Mutating a nanobody against a Lacticaseibacillus sortase

A loop tryptophan is the landmark of this site on the sortase from Lacticaseibacillus manihotivorans. Around it lie a methionine-bearing loop, several strands, an aspartate-rich loop and a helical stretch with a second tryptophan. All structures and outcomes here were computed rather than measured, so real binding may differ.

Target sequence: MQTPAQRAAAKAASIRNTTGETYVGTISGLGRSTDVVQGSMSRTSAPAQAGLAMTWGGATRLSTTDGLTTEIAGHAKSNTFAWIMGLGVGSQVSVTDANGNSRTYTVYATDDVNDDSYSTKTGKDQWNAITSAGQGEAVVLQTCISNTVNRIVWAH

Starting nanobody, numbered sequentially rather than by an antibody scheme: QVKLEESGGGLVQAGGSLRLSCAASGRASRILIAGWFRQTPGKERELVAAIDWRDGSTHYADSVKGRFTISRDNAKSTVYLQMNSLKPEDTAVYYCAAQILFETPYYWGPGTQVTVSS

Here is the predicted structure of the unmutated complex.
Amino acid sequence: MQTPAQRAAAKAASIRNTTGETYVGTISGLGRSTDVVQGSMSRTSAPAQAGLAMTWGGATRLSTTDGLTTEIAGHAKSNTFAWIMGLGVGSQVSVTDANGNSRTYTVYATDDVNDDSYSTKTGKDQWNAITSAGQGEAVVLQTCISNTVNRIVWAH
Amino acid sequence: QVKLEESGGGLVQAGGSLRLSCAASGRASRILIAGWFRQTPGKERELVAAIDWRDGSTHYADSVKGRFTISRDNAKSTVYLQMNSLKPEDTAVYYCAAQILFETPYYWGPGTQVTVSS
Repeated sequence: MQTPAQRAAAKAASIRNTTGETYVGTISGLGRSTDVVQGSMSRTSAPAQAGLAMTWGGATRLSTTDGLTTEIAGHAKSNTFAWIMGLGVGSQVSVTDANGNSRTYTVYATDDVNDDSYSTKTGKDQWNAITSAGQGEAVVLQTCISNTVNRIVWAH
Repeated sequence: QVKLEESGGGLVQAGGSLRLSCAASGRASRILIAGWFRQTPGKERELVAAIDWRDGSTHYADSVKGRFTISRDNAKSTVYLQMNSLKPEDTAVYYCAAQILFETPYYWGPGTQVTVSS
């Protein structure tokens, strides 16, 4: 019988062996899941390999217990992050981090924004809401709808 | 929109130093990540150094660690690249780049030539 930490370690080894990436956790919702790898400042988009999202910027660590907000981005493909476009207010997402710790977050807002962070629906400037997504334990999910439009999902 | 303008490039002998500057205008207070890339003919642009505007953390390509230092001046919306102990292989066009939103394309400056003679 494997513990959550043992399952996370096995996942990390599998991802390292198949892709060379560093696993940091798995995010799930709507009956789907996506493995998350460590991002870097040298990359502007998630890895091209199927099935991977990544953490972004200075928030390269994914943790369910550190009281920090983590930004996670991935391609809008069926094997990656297309499923987040089905999330709405009240939807739940679950994260299991690389230590095997899990937390469920509830979606409290969604929007579609252009690359300059303006809502394509209202014209509202969403930059602060996206980049300063609070100081609590939260996640901000992002996927590309098109070359110039991004879906943003906020959950805490 | 963010608009970027590089300065400080030029010709320098091996072992010398240069300081590149990148002035940002427009929505420059919105920079999330800024950095320097370089490109030689026939090759892809490669990251040289980057800085996260929110917490000041930095990243460097292995080939420049210990020789190059990225820094910022938030009041002037300017990012700098101090290049020391320059080598001929550092010869390239250097581009300033900035990102204002996660997982979106960088905004780019027009580039400045750095040439290191042996």

Initially, the binder's CDR3 lay against the target's landmark W56, while CDR1 arginines formed salt bridges with target D116 and D125. Mutations always refer to the binder, and each variant was compared with the parent sequence, meaning the best design up to that point.

1. The R27→K, E103→L variant was predicted to bind about as well as the parent. In CDR1, lysine traded the salt bridge with target D116 for a hydrogen bond to Y118. In CDR3, leucine stayed against target S45 and A73 but lost the bond to the A46 backbone. Neither original polar contact looked essential.

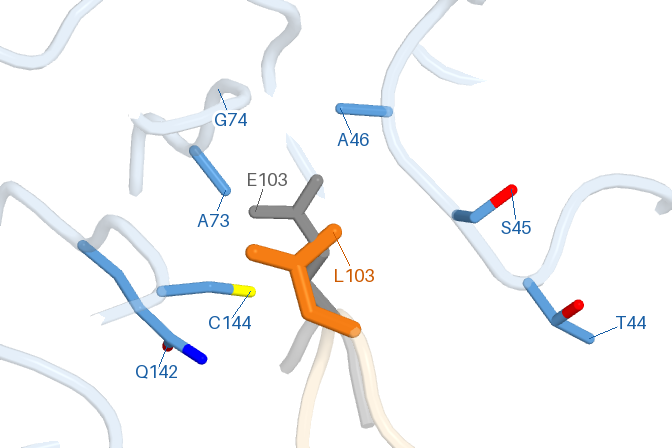
E103→L near target S45, A46 and A73, with the old side chain gray, the new one orange and target residues blue. Each close-up shows one of several predicted models, with close polar atoms joined by dashes; the text follows the consensus of the predictions, so the two can differ.

2. CDR2 was changed by D52→S and R54→K, with no net effect on predicted binding. Position 52 only grazed the target either way. Lysine kept the hydrogen bond to the target's T131 backbone, met W56 and formed a salt bridge with E71, but the extra contacts brought no evident benefit.

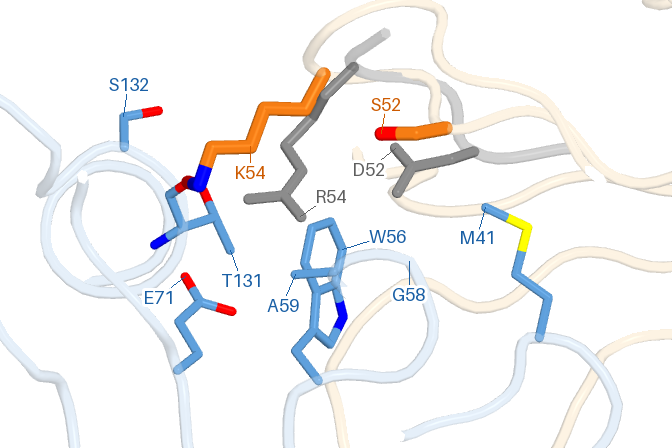
D52→S and R54→K near target M41, W56, E71 and T131.

3. Against the parent sequence, R27→P with R30→E was predicted to make a far poorer binder. The variant could not be placed reliably. The arginines had paired with target D116 and D125, and R30 had also rested on W127. Removing both positive charges and adding a negative one probably suited this acidic patch badly, and proline may have distorted CDR1.

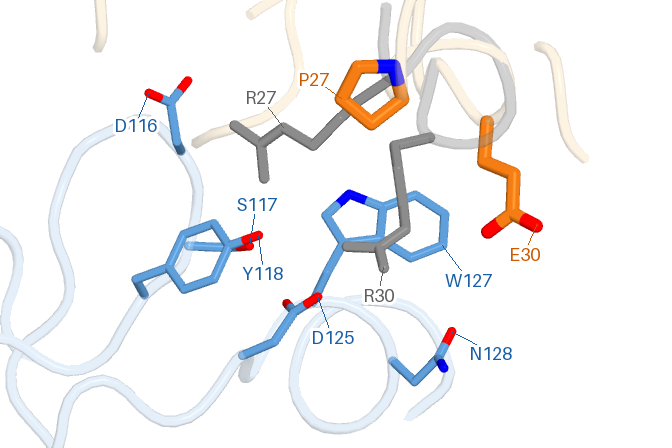
R27→P and R30→E, laid onto the earlier pose, near target D116, D125 and W127.

4. R54→Y with F102→S came out as probably looser than the parent, with no dependable pose. In CDR3, F102 had sat among target W56, E71, I130 and Q142, a surface that small, polar serine would cover poorly. Losing R54's bond to the target's T131 backbone could also have mattered.

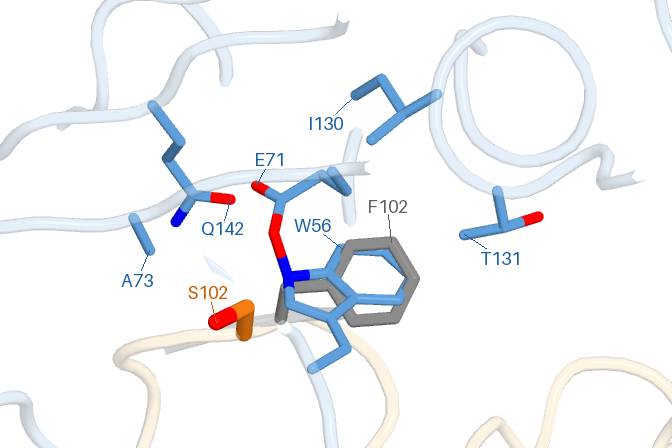
F102→S near target W56, E71, I130 and Q142.

5. The R27→Y, Q99→V variant was expected to bind about equally well. Tyrosine touched target D116 without a salt bridge, while valine in CDR3 gave up the hydrogen bond to target W56 and leaned on T44. At this stage, R27's charge seemed dispensable with R30 still present.

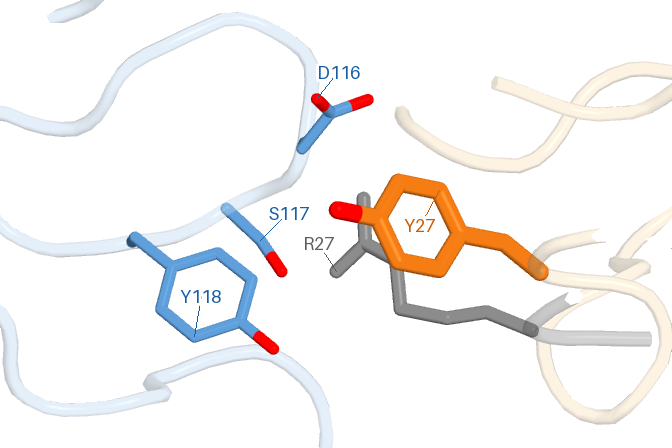
R27→Y beside target D116, S117 and Y118.

6. Introducing I33→M and Y106→H left modelled binding essentially unchanged. Methionine in CDR1 kept contact with target M41 and exchanged W56 for G57. Histidine in CDR3 reproduced tyrosine's hydrogen bond to the target's M41 backbone and its contact with T44, so either polar ring appeared to serve.

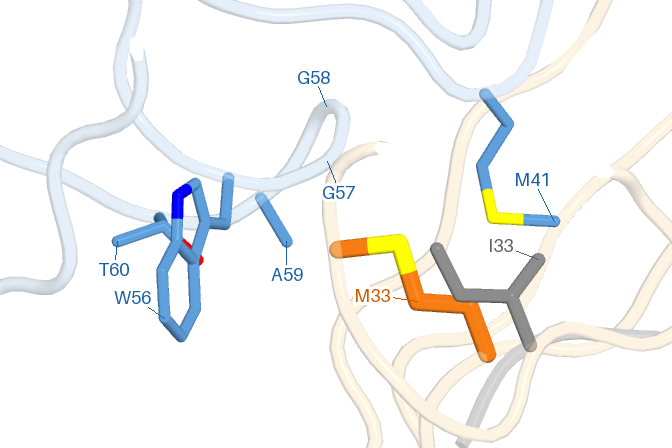
I33→M near target M41, W56 and G57.

7. L101→H with T104→R was predicted to leave the binder no better or worse. In CDR3, histidine lost leucine's contacts with target D115 and I130 but hydrogen-bonded to S117 and N150. Arginine added a salt bridge with target D115 and bonds to N150 and the N147 backbone. The cost of stripping water from these polar groups may have offset the gains.

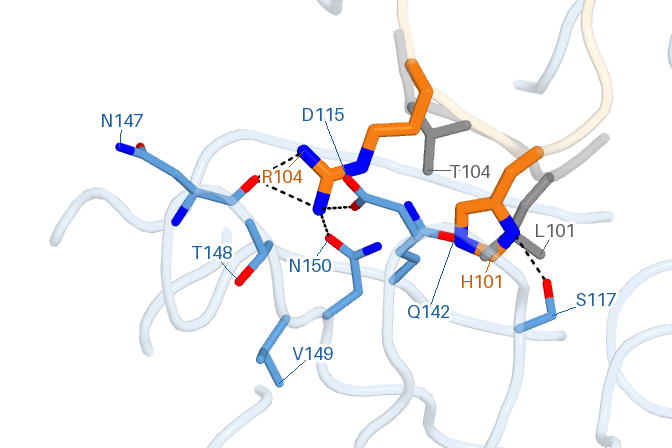
L101→H and T104→R near target D115, S117, N147 and N150.

8. H59→I with Q99→S was probably indistinguishable from the parent. Isoleucine in CDR2 made fuller contact with target M41, while serine lost the hydrogen bond to target W56 and hardly reached it. As in variant 5, that bond appeared expendable.

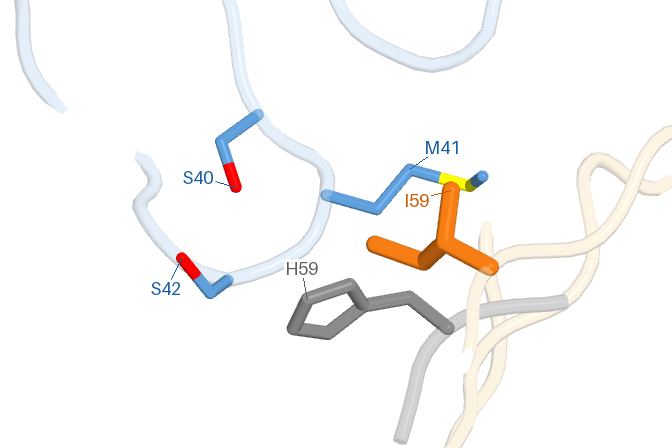
H59→I near target S40, M41 and S42.

9. The R54→G, L101→V variant was predicted to bind far worse and had no trustworthy pose. Glycine removed the side chain that bonded to the target's T131 backbone, and valine shortened one that had reached target D115, S117 and I130. Since histidine had been tolerated at 101, I would suspect the glycine, though valine's branching could also have disturbed CDR3.

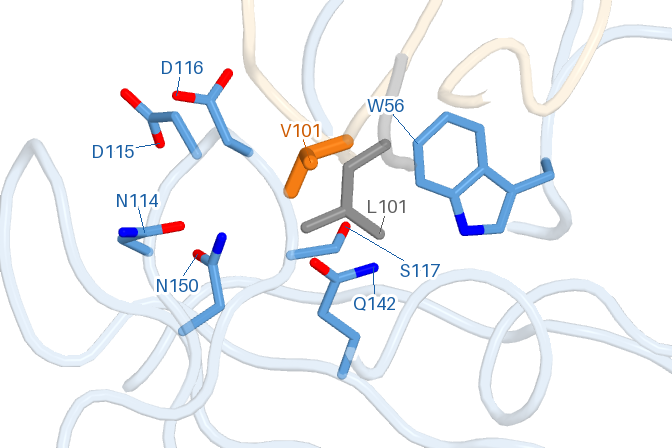
L101→V near target D115, S117 and Q142.

10. The binder was changed by S57→R and F102→P, and predicted binding improved. In CDR2, serine had only brushed target M41, whereas arginine hydrogen-bonded to the G58 backbone. Proline kept target W56, E71 and the backbone bond to Q142, lost I130, and may have stiffened CDR3. Binder R27 also gained a salt bridge with target D125. Either mutation could have been responsible, and both entered the parent sequence.

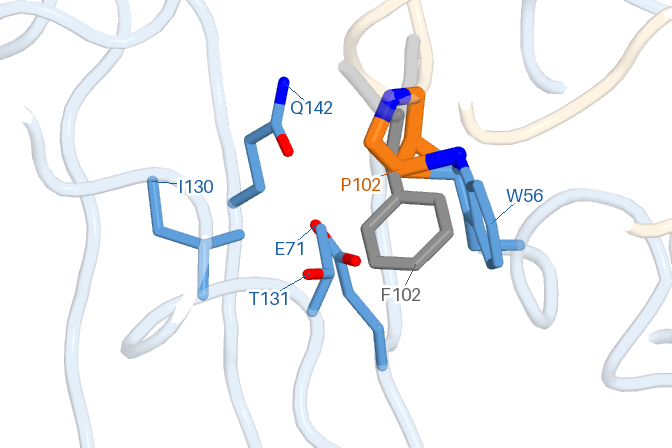
F102→P near target W56, E71, I130 and Q142.

11. Against this new parent, R30→W with L32→Y was predicted to give a poorer binder. Tryptophan kept the contacts with target W127, including the backbone hydrogen bond, but could not form a salt bridge with D125. Tyrosine, also in CDR1, shifted from target T131 to W56. The missing charge was a plausible cause, as was the added bulk.

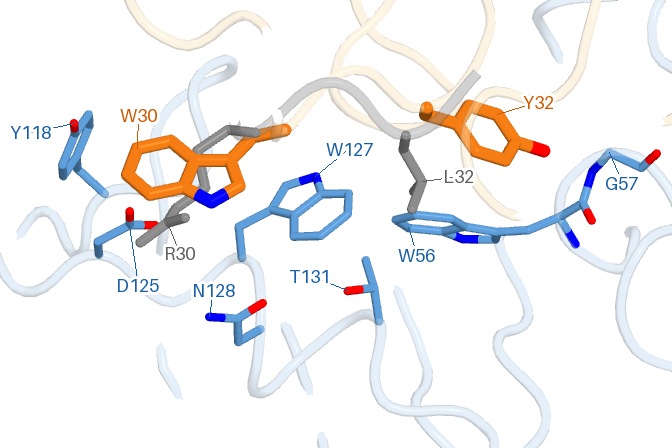
R30→W and L32→Y near target W56, D125, W127 and T131.

12. R27→W with R30→L looked much looser than the parent in the prediction, which found no convincing pose. Both arginines had paired with target D125, and R27 had also hydrogen-bonded to D116, S117 and Y118. Hydrophobic replacements presumably could not satisfy this polar patch.

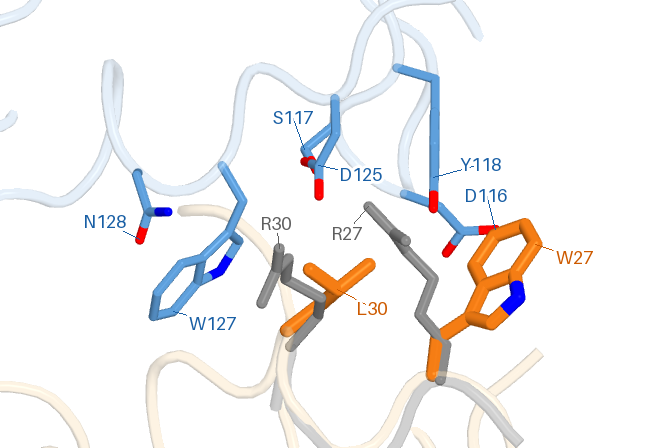
R27→W and R30→L near target D116, Y118, D125 and W127.

13. The R30→F, L32→V variant was expected to bind far worse. Phenylalanine held on to target W127 but lost the D125 salt bridge, and valine left T131 for W56 and W127. Binder R54 gained a salt bridge with target E71, evidently too little to compensate. Again, a ring at 30 seemed a poor substitute for charge, although L32 had changed too.

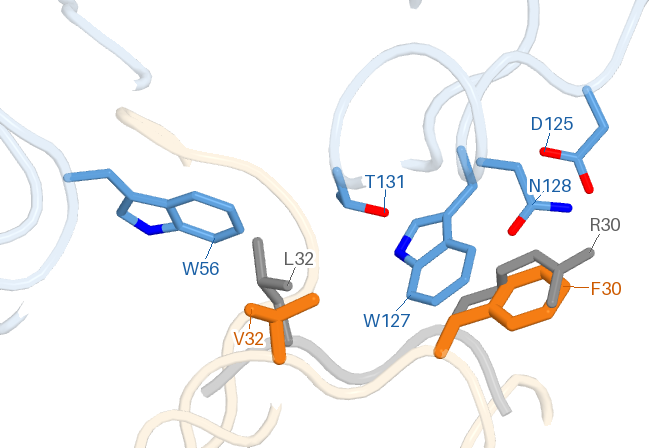
R30→F and L32→V near target W56, D125, W127 and T131.

14. Introducing R27→G and L32→F impaired modelled binding. Glycine made no lasting target contact, while phenylalanine kept target T131 and added W56. Binder R30 picked up contacts with target D116 and Y118, partly covering the vacated spot. Since lysine and tyrosine had been tolerated at 27, that position may simply need a side chain reaching this loop. The phenylalanine could also have been responsible.

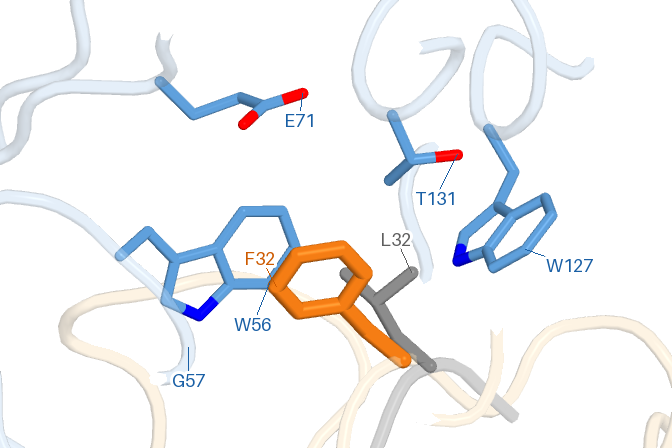
L32→F near target W56, W127 and T131.

15. D52→N with E103→F was predicted to make a better binder. Asparagine turned a glancing contact into a hydrogen bond to the target's G58 backbone. Glutamate had lain by target S45, A46 and A73, whereas phenylalanine nestled among M54, T55, W56, E71, I72, A73 and Q142. Leucine had not reached this pocket in variant 1, suggesting that a flat ring suited it, though neither mutation was tested alone. Both were carried forward, even though binder R27 lost its salt bridge with target D125.

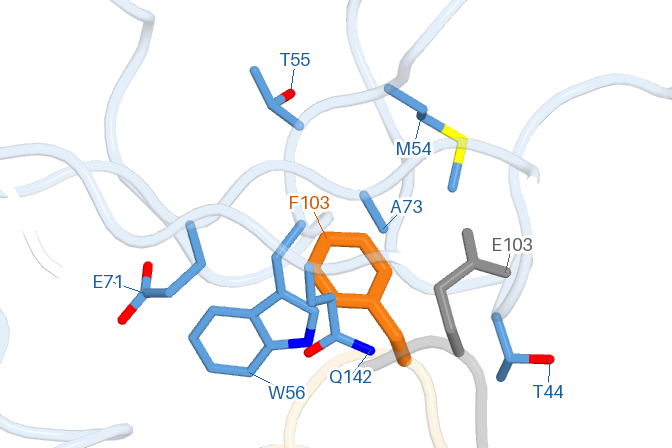
E103→F near target M54, T55, W56, E71, A73 and Q142.

16. A50→L with F103→Y was probably looser than the updated parent. Leucine in CDR2 kept target M41 and added S42. Tyrosine hydrogen-bonded to the backbone of target M54, T55 and W56 but lost contact with I72 and Q142, and binder P102 lost target I130. The hydroxyl may have unseated the ring, or leucine may have crowded the interface.

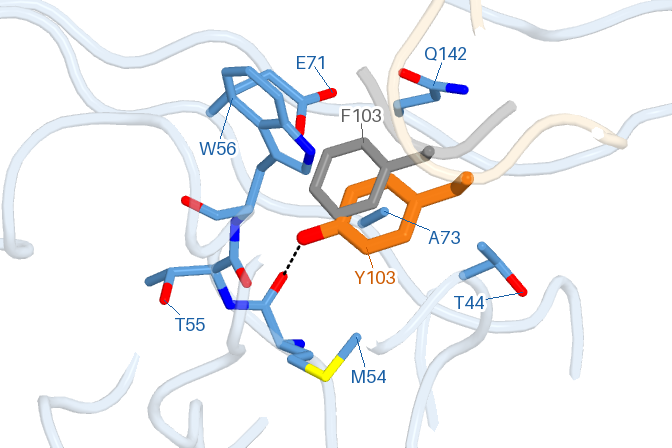
F103→Y near target M54, T55, W56 and Q142.

17. The N52→Y, R57→A variant was predicted to bind worse. Asparagine had bonded to the target's G58 backbone, and arginine to that of G58 and A59. Tyrosine lay against target M41 instead, and alanine made no persistent contact. This suggested that CDR2's grip on the glycine-rich loop mattered, without showing which residue mattered more.

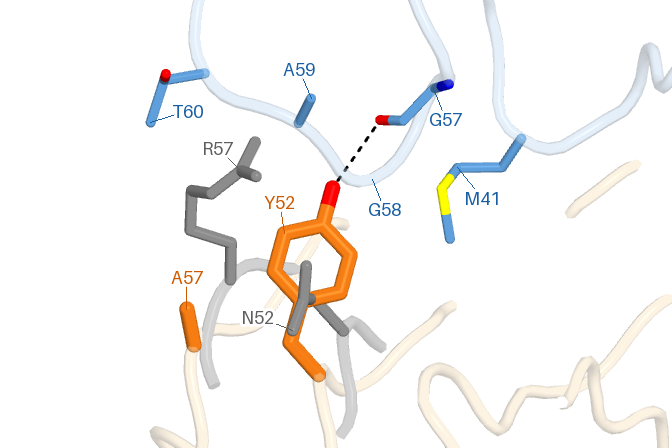
N52→Y and R57→A near target M41, G58 and A59.

18. The binder was changed by I33→L and P102→F, with no net effect on computed binding. Leucine kept target M41 and W56 but lost G58. The restored phenylalanine kept target W56 and I130 and added E71 and T131. Proline therefore did not look essential, and the parent was retained.

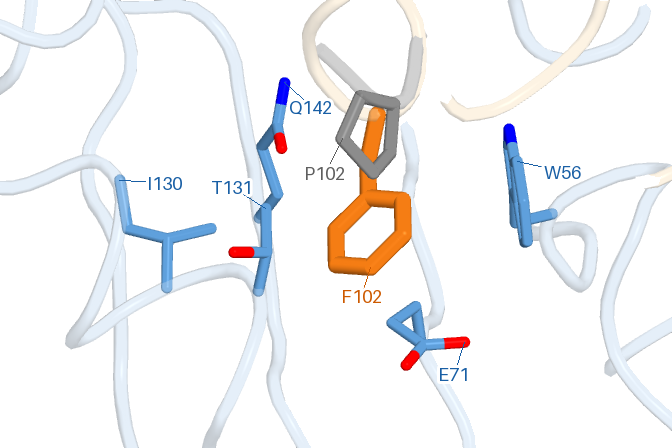
P102→F near target W56, E71, I130 and T131.

The best design overall was variant 15, carrying D52→N, S57→R, F102→P and E103→F. It was predicted to bind far better than the starting nanobody, although confidence in its interface was only moderate.

Final sequence: QVKLEESGGGLVQAGGSLRLSCAASGRASRILIAGWFRQTPGKERELVAAINWRDGRTHYADSVKGRFTISRDNAKSTVYLQMNSLKPEDTAVYYCAAQILPFTPYYWGPGTQVTVSS

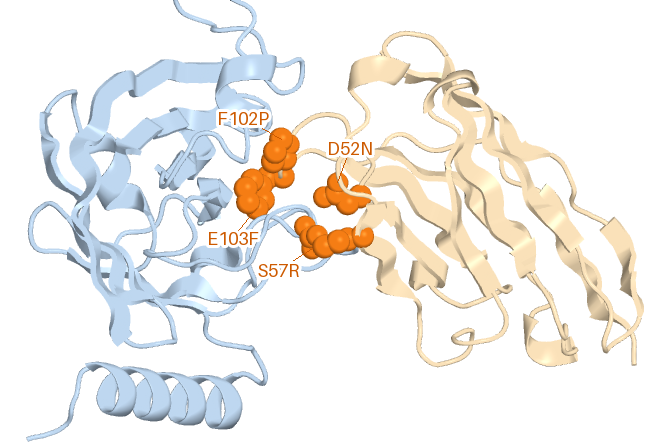
The final complex, with the target pale blue, the binder pale orange and side chains that differ from the start as orange spheres.

So what did this target want? Mutations came in pairs, so single-position preferences remain inferences. The predictions favored phenylalanine at binder position 103, in the pocket by target W56, A73 and Q142, with proline or phenylalanine beside it at 102. They favored hydrogen-bond donors at 52 and 57, here asparagine and arginine, facing the target's G58 and A59 backbone. In CDR1, they favored arginine at 30 against target D125 and W127, leucine at 32, and a side chain at 27 able to reach D116 or Y118. Arginine or lysine suited 54, by target T131, while 33, 59, 99, 104 and 106 tolerated the substitutions tried.

The predictions argued against removing the positive charge at 30, and especially against losing both CDR1 arginines. Glycine at 27 or 54, tyrosine at 52, 54 or 103, valine at 101 and serine at 102 also appeared only in poorer variants. Extra salt bridges and hydrogen bonds did not in themselves guarantee better predicted binding.